# Substitutions in a nanobody against CbiX3

A tryptophan, with its broad indole ring, ends the target chain and forms part of a site where hydrophobic side chains lie alongside lysine and arginine. The target is CbiX3 from Candidatus Methanoplasma termitum, or possibly one domain of it, and the binder is a nanobody.

Target sequence: MKKGIMIIGHGSRYNYNKWVMEEQKKRLEGKGFRNVYIGFNETTYPLVEDVLEDMVKDGIDHVVAIPFFIACGLHIMRDIPEKLGMPHGANKASVKKKGKNIFIELW

Starting nanobody: QVQLVESGGGLVQPRGSLRLSCAASGFVSGIIAISWYRQAPGKEREMVSTILVGGGLTNYSDSVKGRFTISRDNAKNTVYLHMNSLKPEDTAVYYCNAFYGDEDPWGQGTQVTVSS

Structure prediction before any mutation:
């Protein structure tokens, strides 16, 4: 059983969003968390669906996904469950990715 | 703005127990994590334990693992540190700290003294 954190940025042409997300990752690491990944909803690499695959490959089976948005985008709140393979509107789900069951909690 | 107030510190005998509370107030919906740190006289402040507010994911320093438990009461916006099997080495001022947007606000601290 291996837990991981995915912090999720909006993903835009604003390059400073990537820098802000790296800073948030460092803050979580300073609090002792080791399995912190950064994903973006759209536009900016890496995308949340690709990050989820990387987490599965790294042996993560329980994902806590945390959206970090400077501006609240309503379409992002609808899109993220779908991109993670979760039922529409779900905050928690067990999903199958790359043949493995993982539990995802979305804030 | 978020404000944190610690309570529950005191004098306790070795192998005793205490429960510390960190009550959050103000704009609490933006808090991502609550941590306990401690600082003994002449030492640097060190992380003790952290809890992610929404996910319940926890972390502990090696020095307290198995003896301390961090927990959260969402209804009260309060995080607890349950300290068991206390040792003189646990004597310190205990601070709570929030991961909150661009800030890391701190409480004022609560003294824990473990004396033989």
């Amino acid at each position: 059983m291996k837990k991981g954190i995915m912090i999720i940025g909006h993903g835009s042409r604003y390059n400073y969003n990537k820098w802000v997300m790296e800073e948030q990752k460092k803050r979580l690491e300073g609090k002792g968390f080791r399995n912190v990944y950064i994903g973006f909803n759209e536009t900016t690499y890496p995308l949340v669906e690709d990050v989820l695959e990387d987490m599965v490959k790294d042996g993560i089976d329980h994902v806590v996904a945390i959206p970090f948005f400077i501006a609240c985008g309503l379409h992002i709140m609808r899109d993220i469950p779908e991109k993670l393979g979760m039922p529409h509107g779900a905050n928690k789900a067990s999903v199958k990715k790359k043949g493995k069951n993982i539990f995802i909690e979305l804030w | 703005q978020v404000q944190l107030v610690e309570s529950g510190g005191g004098l306790v005998q070795p192998r005793g127990s205490l429960r510390l509370s960190c009550a959050a107030s103000g704009f609490v919906s933006g808090i991502i994590a609550i941590s306990w740190y401690r600082q003994a006289p002449g030492k640097e402040r060190e992380m003790v334990s952290t809890i992610l507010v929404g996910g319940g994911l926890t972390n502990y320093s090696d020095s307290v693992k198995g003896r301390f438990t961090i927990s959260r009461d969402n209804a009260k916006n309060t995080v607890y540190l349950h300290m068991n099997s206390l040792k003189p080495e646990d004597t310190a001022v205990y601070y709570c700290n929030a991961f909150y947007g661009d800030e890391d606000p701190w409480g004022q601290g609560t003294q824990v003294t473990v004396s033989s």

All structures and changes in binding described here are predictions rather than measurements. Residues are numbered sequentially along each chain, not by an antibody scheme.

At the start, binder L52 and L57 in CDR2 together cover target I5, F33 and V64. Binder S35 and N97 hydrogen-bond to target K31, while CDR3 engages target R27. Each design is made from the best one so far, called the reference.

## Design 1: G55S

The G55S substitution boosts predicted affinity for the target. In CDR2, the glycine only grazes target V64, E105 and W107, whereas serine packs against V64 and W107. A small side chain probably fills space that glycine leaves empty. S55 is carried forward.

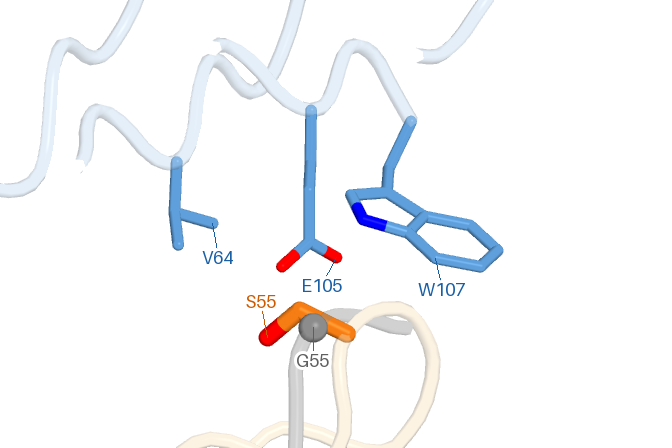
G55S beside target V64, E105 and W107, with the old residue in gray, the new one in orange and target residues in blue. Only one of the repeated predictions is pictured each time, with dashes for its possible hydrogen bonds; the text counts only contacts that most of the models share.

## Design 2: L52F, G54R and G56D

With the reference as the baseline, L52F, G54R and G56D together raise predicted affinity. Binder F52 keeps leucine's contacts with target I5 and F33 and adds L28, I66 and W107, a hydrophobic group well suited to a phenyl ring. Binder R54 lies against target W107, which glycine hardly reached, and binder D56 gains a backbone hydrogen bond to target K3.

Elsewhere, binder I32 picks up packing against target F68 and W107, and binder S55 a hydrogen bond to target E105. The three CDR2 substitutions share the credit, and all enter the reference.

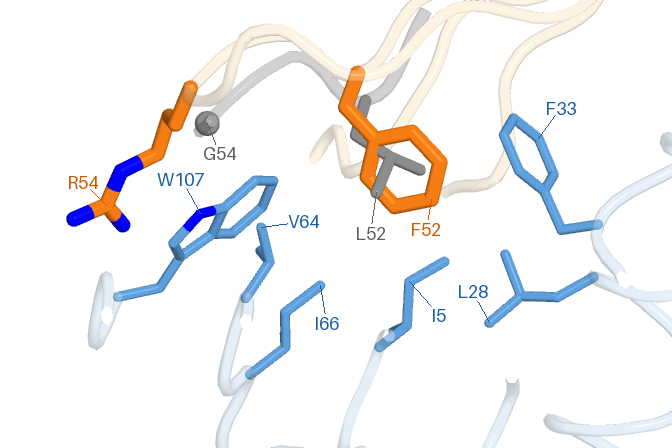
L52F and G54R among target I5, L28, F33, V64, I66 and W107.

## Design 3: T50E, F52W and N59V

For T50E, F52W and N59V, the model expects binding to fall sharply. In the reference, all three positions touch target F33, and binder N59 hydrogen-bonds to the backbone of target K31 and G32. The variant cannot be placed reliably. A buried charge, an oversized ring or valine's inability to make those bonds could each be responsible, and none is kept.

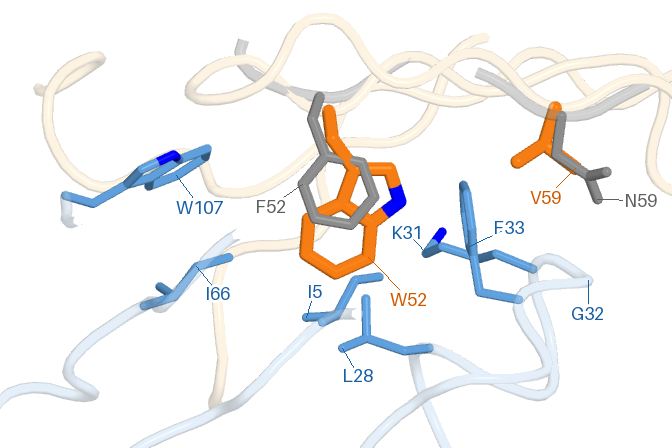
F52W and N59V overlaid on the reference pose, near target I5, K31, G32, F33 and W107.

## Design 4: S55L and D104Y

With S55L and D104Y, the modelled grip on the target is far looser than before. No dependable bound structure emerges. Leucine lacks the hydroxyl that binder S55 can offer target E105 and W107, and tyrosine cannot reproduce the salt bridge from binder D104 to target R27. Either loss may matter, and the reference stands.

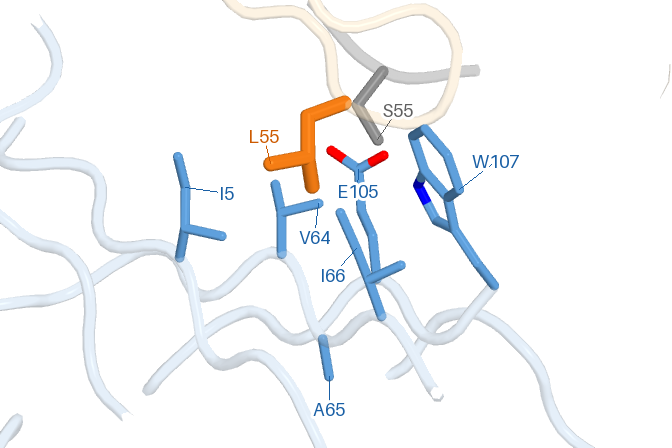
S55L overlaid on the reference pose, near target V64, E105 and W107.

## Design 5: L57V

The L57V substitution compromises predicted affinity. Leucine rests on target strand residues K3, I5 and V64. The shorter valine keeps V64 and meets target F33 but gives up K3 and I5, and the hydrogen bond from binder S35 to target K31 also disappears. Leucine's reach seems useful in this background, and it stays.

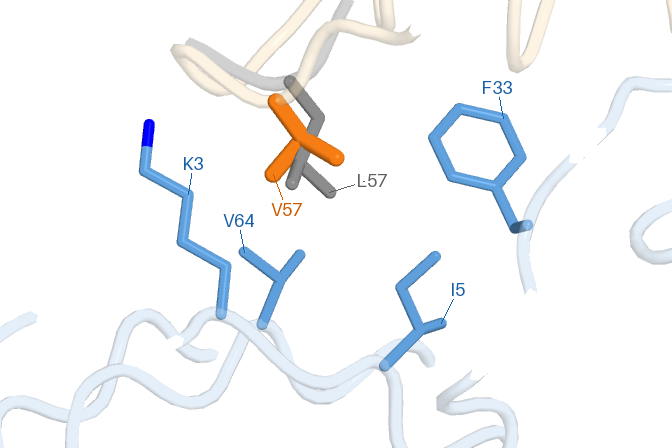
L57V with target K3, I5, F33 and V64.

## Design 6: I32W

Relative to the reference, I32W greatly lowers predicted affinity. This CDR1 isoleucine sits against target F68 and W107. Aromatic neighbors can welcome another ring, but the variant has no convincing bound arrangement, perhaps because an indole is too large for the space. I32 is retained.

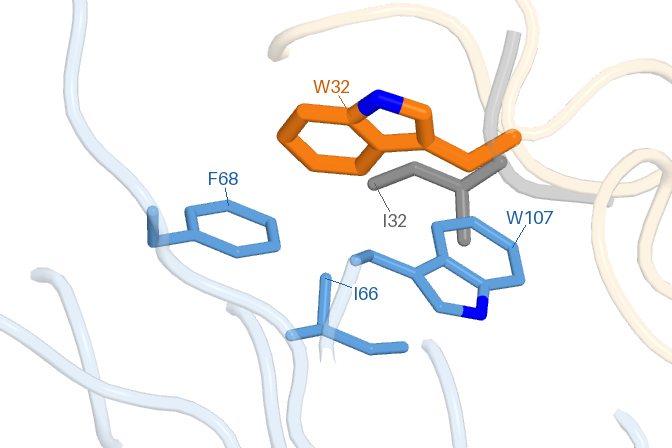
I32W with target I66, F68 and W107.

## Design 7: F99M and D102L

For F99M and D102L, both in CDR3, the model expects binding to rise. Flexible methionine touches the same target residues as phenylalanine: R27, L28, K31 and F68. At binder position 102, an aspartate that only brushes target R27 gives way to a leucine lying against V20 and Q24 on the target helix. A better fit at 99, removal of a poorly paired charge or the added packing might explain the gain. The pair enters the reference, although binder N59 loses its hydrogen bond to the target G32 backbone.

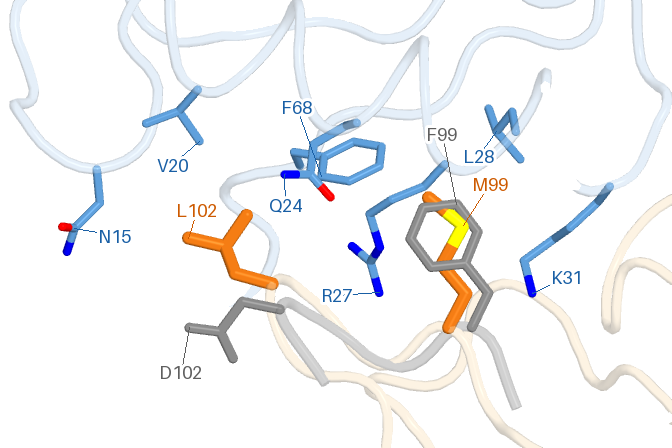
F99M and D102L with target V20, Q24, R27, L28, K31 and F68.

## Design 8: I51A

The I51A variant's predicted grip is about as tight as before. Neither residue makes lasting contact with the target, although binder positions 50 and 52 both do. Lying in CDR2 does not by itself put a side chain in the interface. The reference keeps I51.

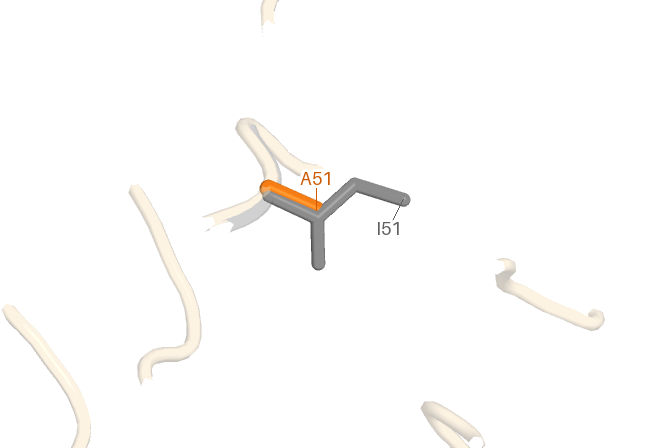
I51A, with no target residue near enough to be drawn.

## Design 9: S35N

The S35N substitution weakens predicted affinity. Serine in CDR1 hydrogen-bonds to target K31, while asparagine merely rests against it. Both are polar, but the larger amide apparently cannot present its oxygen to the lysine in the same way. S35 stays.

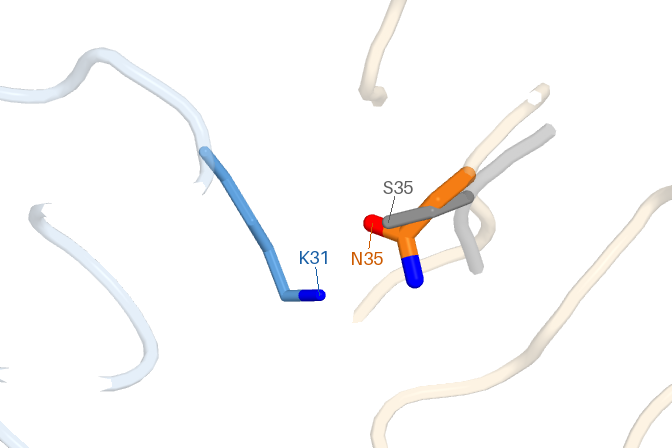
S35N beside target K31.

## Design 10: R54K

Against the reference, R54K keeps predicted affinity near baseline. Both side chains lie against target W107, suggesting that a long, positively charged chain serves here without arginine's particular head group. With no clear gain, R54 remains.

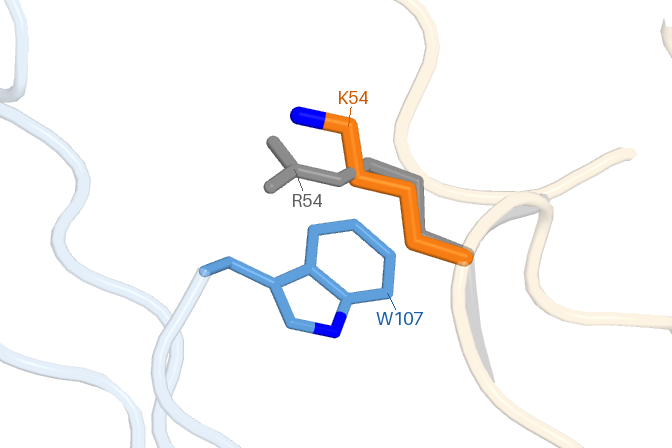
R54K beside target W107.

## Design 11: A33V and L57V

For A33V and L57V, the model expects binding to hold. Binder V33 reaches target K31, where alanine had no stable contact. Binder V57 touches target I5 and F33 but loses K3 and V64, and binder L102 leaves target V20 and Q24. The new CDR1 contact may offset the cost that L57V showed alone, though the reference has changed since then. Neither substitution is adopted.

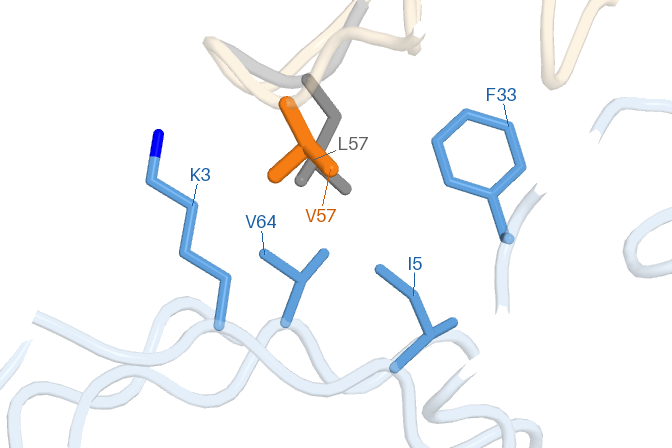
L57V among target K3, I5, F33 and V64.

## Design 12: F52Y

The F52Y variant's computed grip is much looser than before. Phenylalanine nestles among target I5, L28, F33, I66 and W107, and with tyrosine the binder finds no trustworthy placement. The only addition is a hydroxyl, which probably lacks room or a hydrogen-bonding partner in these nonpolar surroundings. F52 is kept.

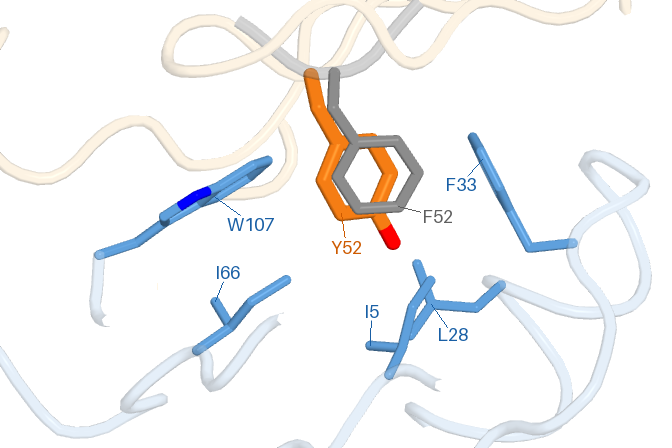
F52Y among target I5, L28, F33, I66 and W107.

## Design 13: S55I and T58K

Together, S55I and T58K compromise predicted affinity. Isoleucine packs against target V64 and E105 but forfeits serine's hydrogen bonds to target E105 and W107. Binder position 58 only skims target F33, as threonine or as lysine.

The changes spread through CDR2: binder F52 loses target I5 and W107, and binder T50 loses target K31. New contacts from binder L57 to target F33 and binder N59 to the target G32 backbone apparently do not compensate. Position 55 is the likelier cause, though it is not isolated, and both substitutions are dropped.

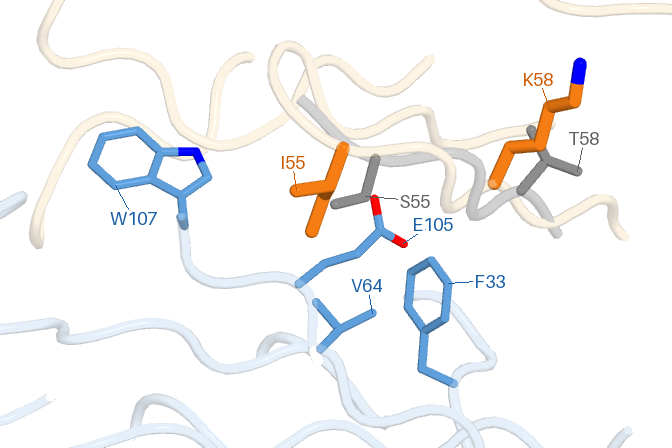
S55I and T58K with target F33, V64, E105 and W107.

## Design 14: S35R

Compared with the reference, S35R lowers predicted affinity steeply. The small hydrogen-bonding partner of target K31 becomes a long, positive side chain, and the bound structure becomes uncertain. Crowding would fit the asparagine result too, and arginine may add repulsion from the lysine. The reference is unchanged.

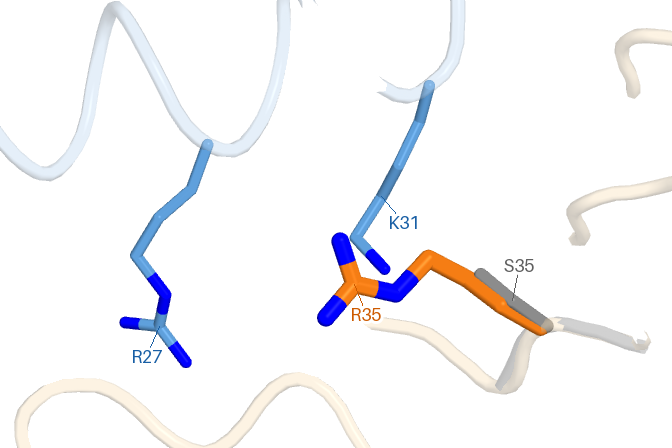
S35R overlaid on the reference pose, near target R27 and K31.

## Design 15: F52Y and D104R

For F52Y and D104R, the model expects binding to fall a long way. No reliable complex is obtained. Tyrosine again brings a hydroxyl to the hydrophobic cluster, while arginine replaces the acidic partner of target R27 with a like charge. Because F52Y alone produces a large drop, the cost of D104R cannot be read from this pair. Neither is kept.

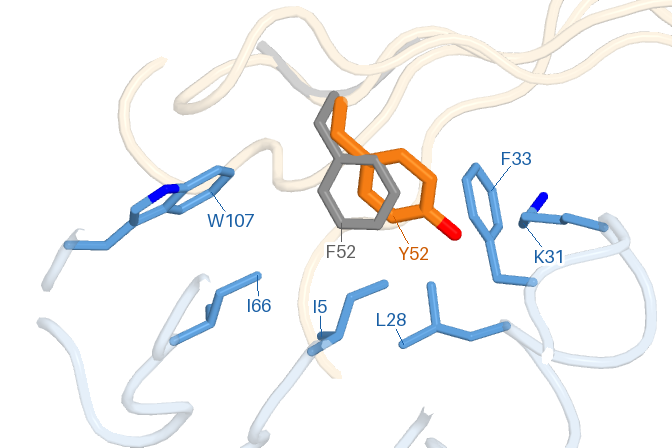
F52Y overlaid on the reference pose, near target I5, L28, F33, I66 and W107.

## Design 16: I32T and L57Y

With I32T and L57Y, the predicted grip is far looser than before. The smaller, more polar threonine keeps target W107 but loses F68. Tyrosine retains leucine's partners and adds target F33 and a hydrogen bond to the target K3 backbone, and binder N59 regains its bond to target G32.

However, binder Y37 loses its hydrogen bond to target K31, binder S55 its packing against target W107, and binder L102 its contact with target V20. Local gains can thus accompany losses across the interface. The blame cannot be divided, and the reference stands.

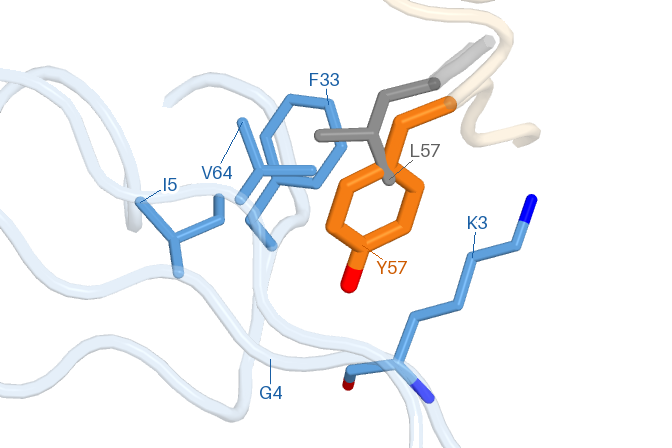
L57Y with target K3, G4, I5, F33 and V64.

## Design 17: F52Y and L102I

The F52Y and L102I pair severely compromises predicted affinity. In the reference, binder F52 occupies the hydrophobic cluster and binder L102 meets target V20 and Q24, but the variant's contacts cannot be assigned with confidence. Tyrosine could account for the whole decline, so little is learned about isoleucine. Both are discarded.

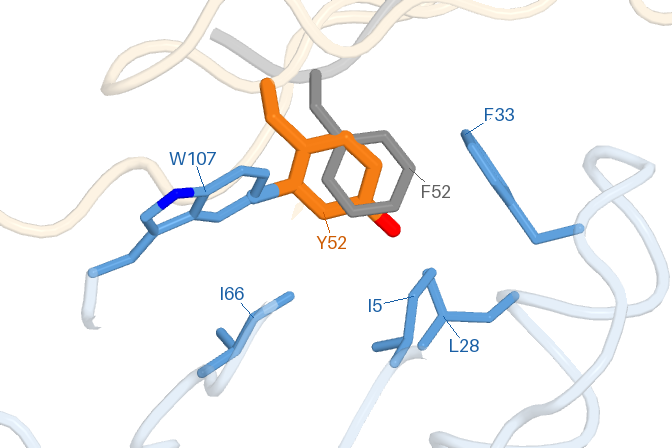
F52Y with target I5, L28, F33, I66 and W107.

## Design 18: N97Y

With the reference as the baseline, N97Y sharply lowers predicted affinity. This CDR3 asparagine hydrogen-bonds to target K31, and the tyrosine variant yields no credible docking arrangement. Its ring plausibly both breaks that bond and crowds the lysine. N97 stays.

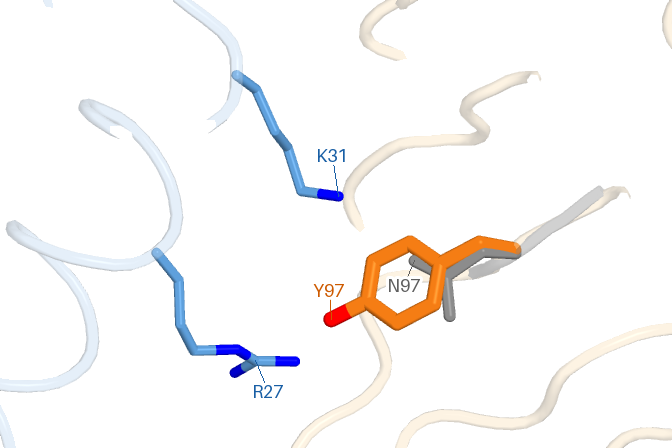
N97Y overlaid on the reference pose, near target R27 and K31.

## Design 19: L102T

For L102T, the model expects binding to hold. Threonine gives up leucine's packing against target V20 and Q24 and only grazes Q24 and R27, while binder N59 recovers its bond to the target G32 backbone. Leucine's packing therefore seems dispensable, and the gain in design 7 may owe more to M99 or to removing the aspartate. The reference keeps L102.

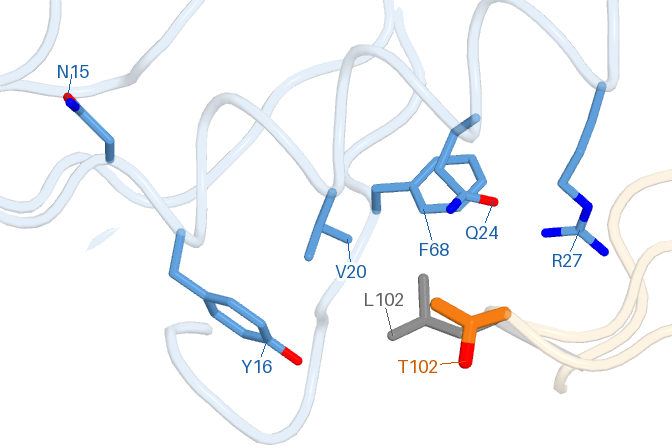
L102T with target N15, Y16, V20, Q24, R27 and F68.

## The final design: L52F, G54R, G55S, G56D, F99M and D102L

Design 7 is the best overall. It is predicted to bind far better than the starting nanobody, with moderate confidence in the modelled interface.

Final nanobody: QVQLVESGGGLVQPRGSLRLSCAASGFVSGIIAISWYRQAPGKEREMVSTIFVRSDLTNYSDSVKGRFTISRDNAKNTVYLHMNSLKPEDTAVYYCNAMYGLEDPWGQGTQVTVSS

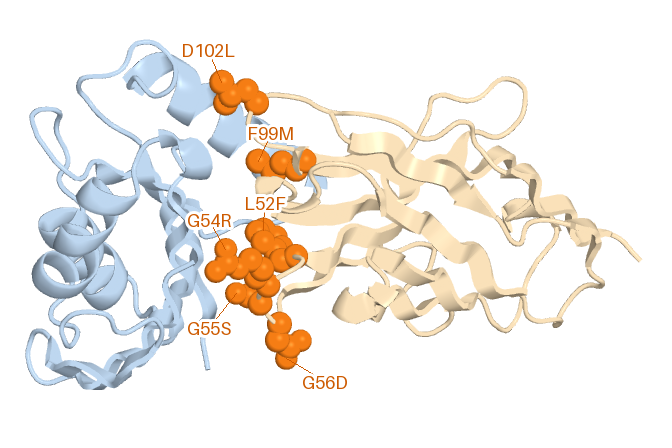
The whole final complex, with the target in pale blue, the binder in pale orange and side chains that differ from the start as orange spheres.

## What this target wants from a binder

The predictions favor a closely fitted hydrophobic center, with binder F52 among target I5, L28, F33, I66 and W107. Medium-sized aliphatic residues flank it: binder I32 on target F68 and W107, and binder L57 on target K3, I5 and V64. At binder position 55, serine supplies both compact packing and hydrogen bonds to target E105 and W107.

Around target K31, the predictions favor small polar partners, specifically binder S35 and N97, joined by framework Y37. Target R27 is met by the CDR3 backbone, binder M99 and a salt bridge from binder D104, whose separate contribution is untested. Binder positions 51, 54 and 102 are more forgiving, accepting alanine, lysine and threonine respectively.

The clearest changes to avoid in the binder are tyrosine at 52, large aromatic rings at 32 or 97, and a larger or positive side chain at 35. Shortening L57 on its own is also disfavored. Bulky hydrophobic residues at 55 and loss of the acid at 104 are suspect, although that evidence comes only from combined substitutions.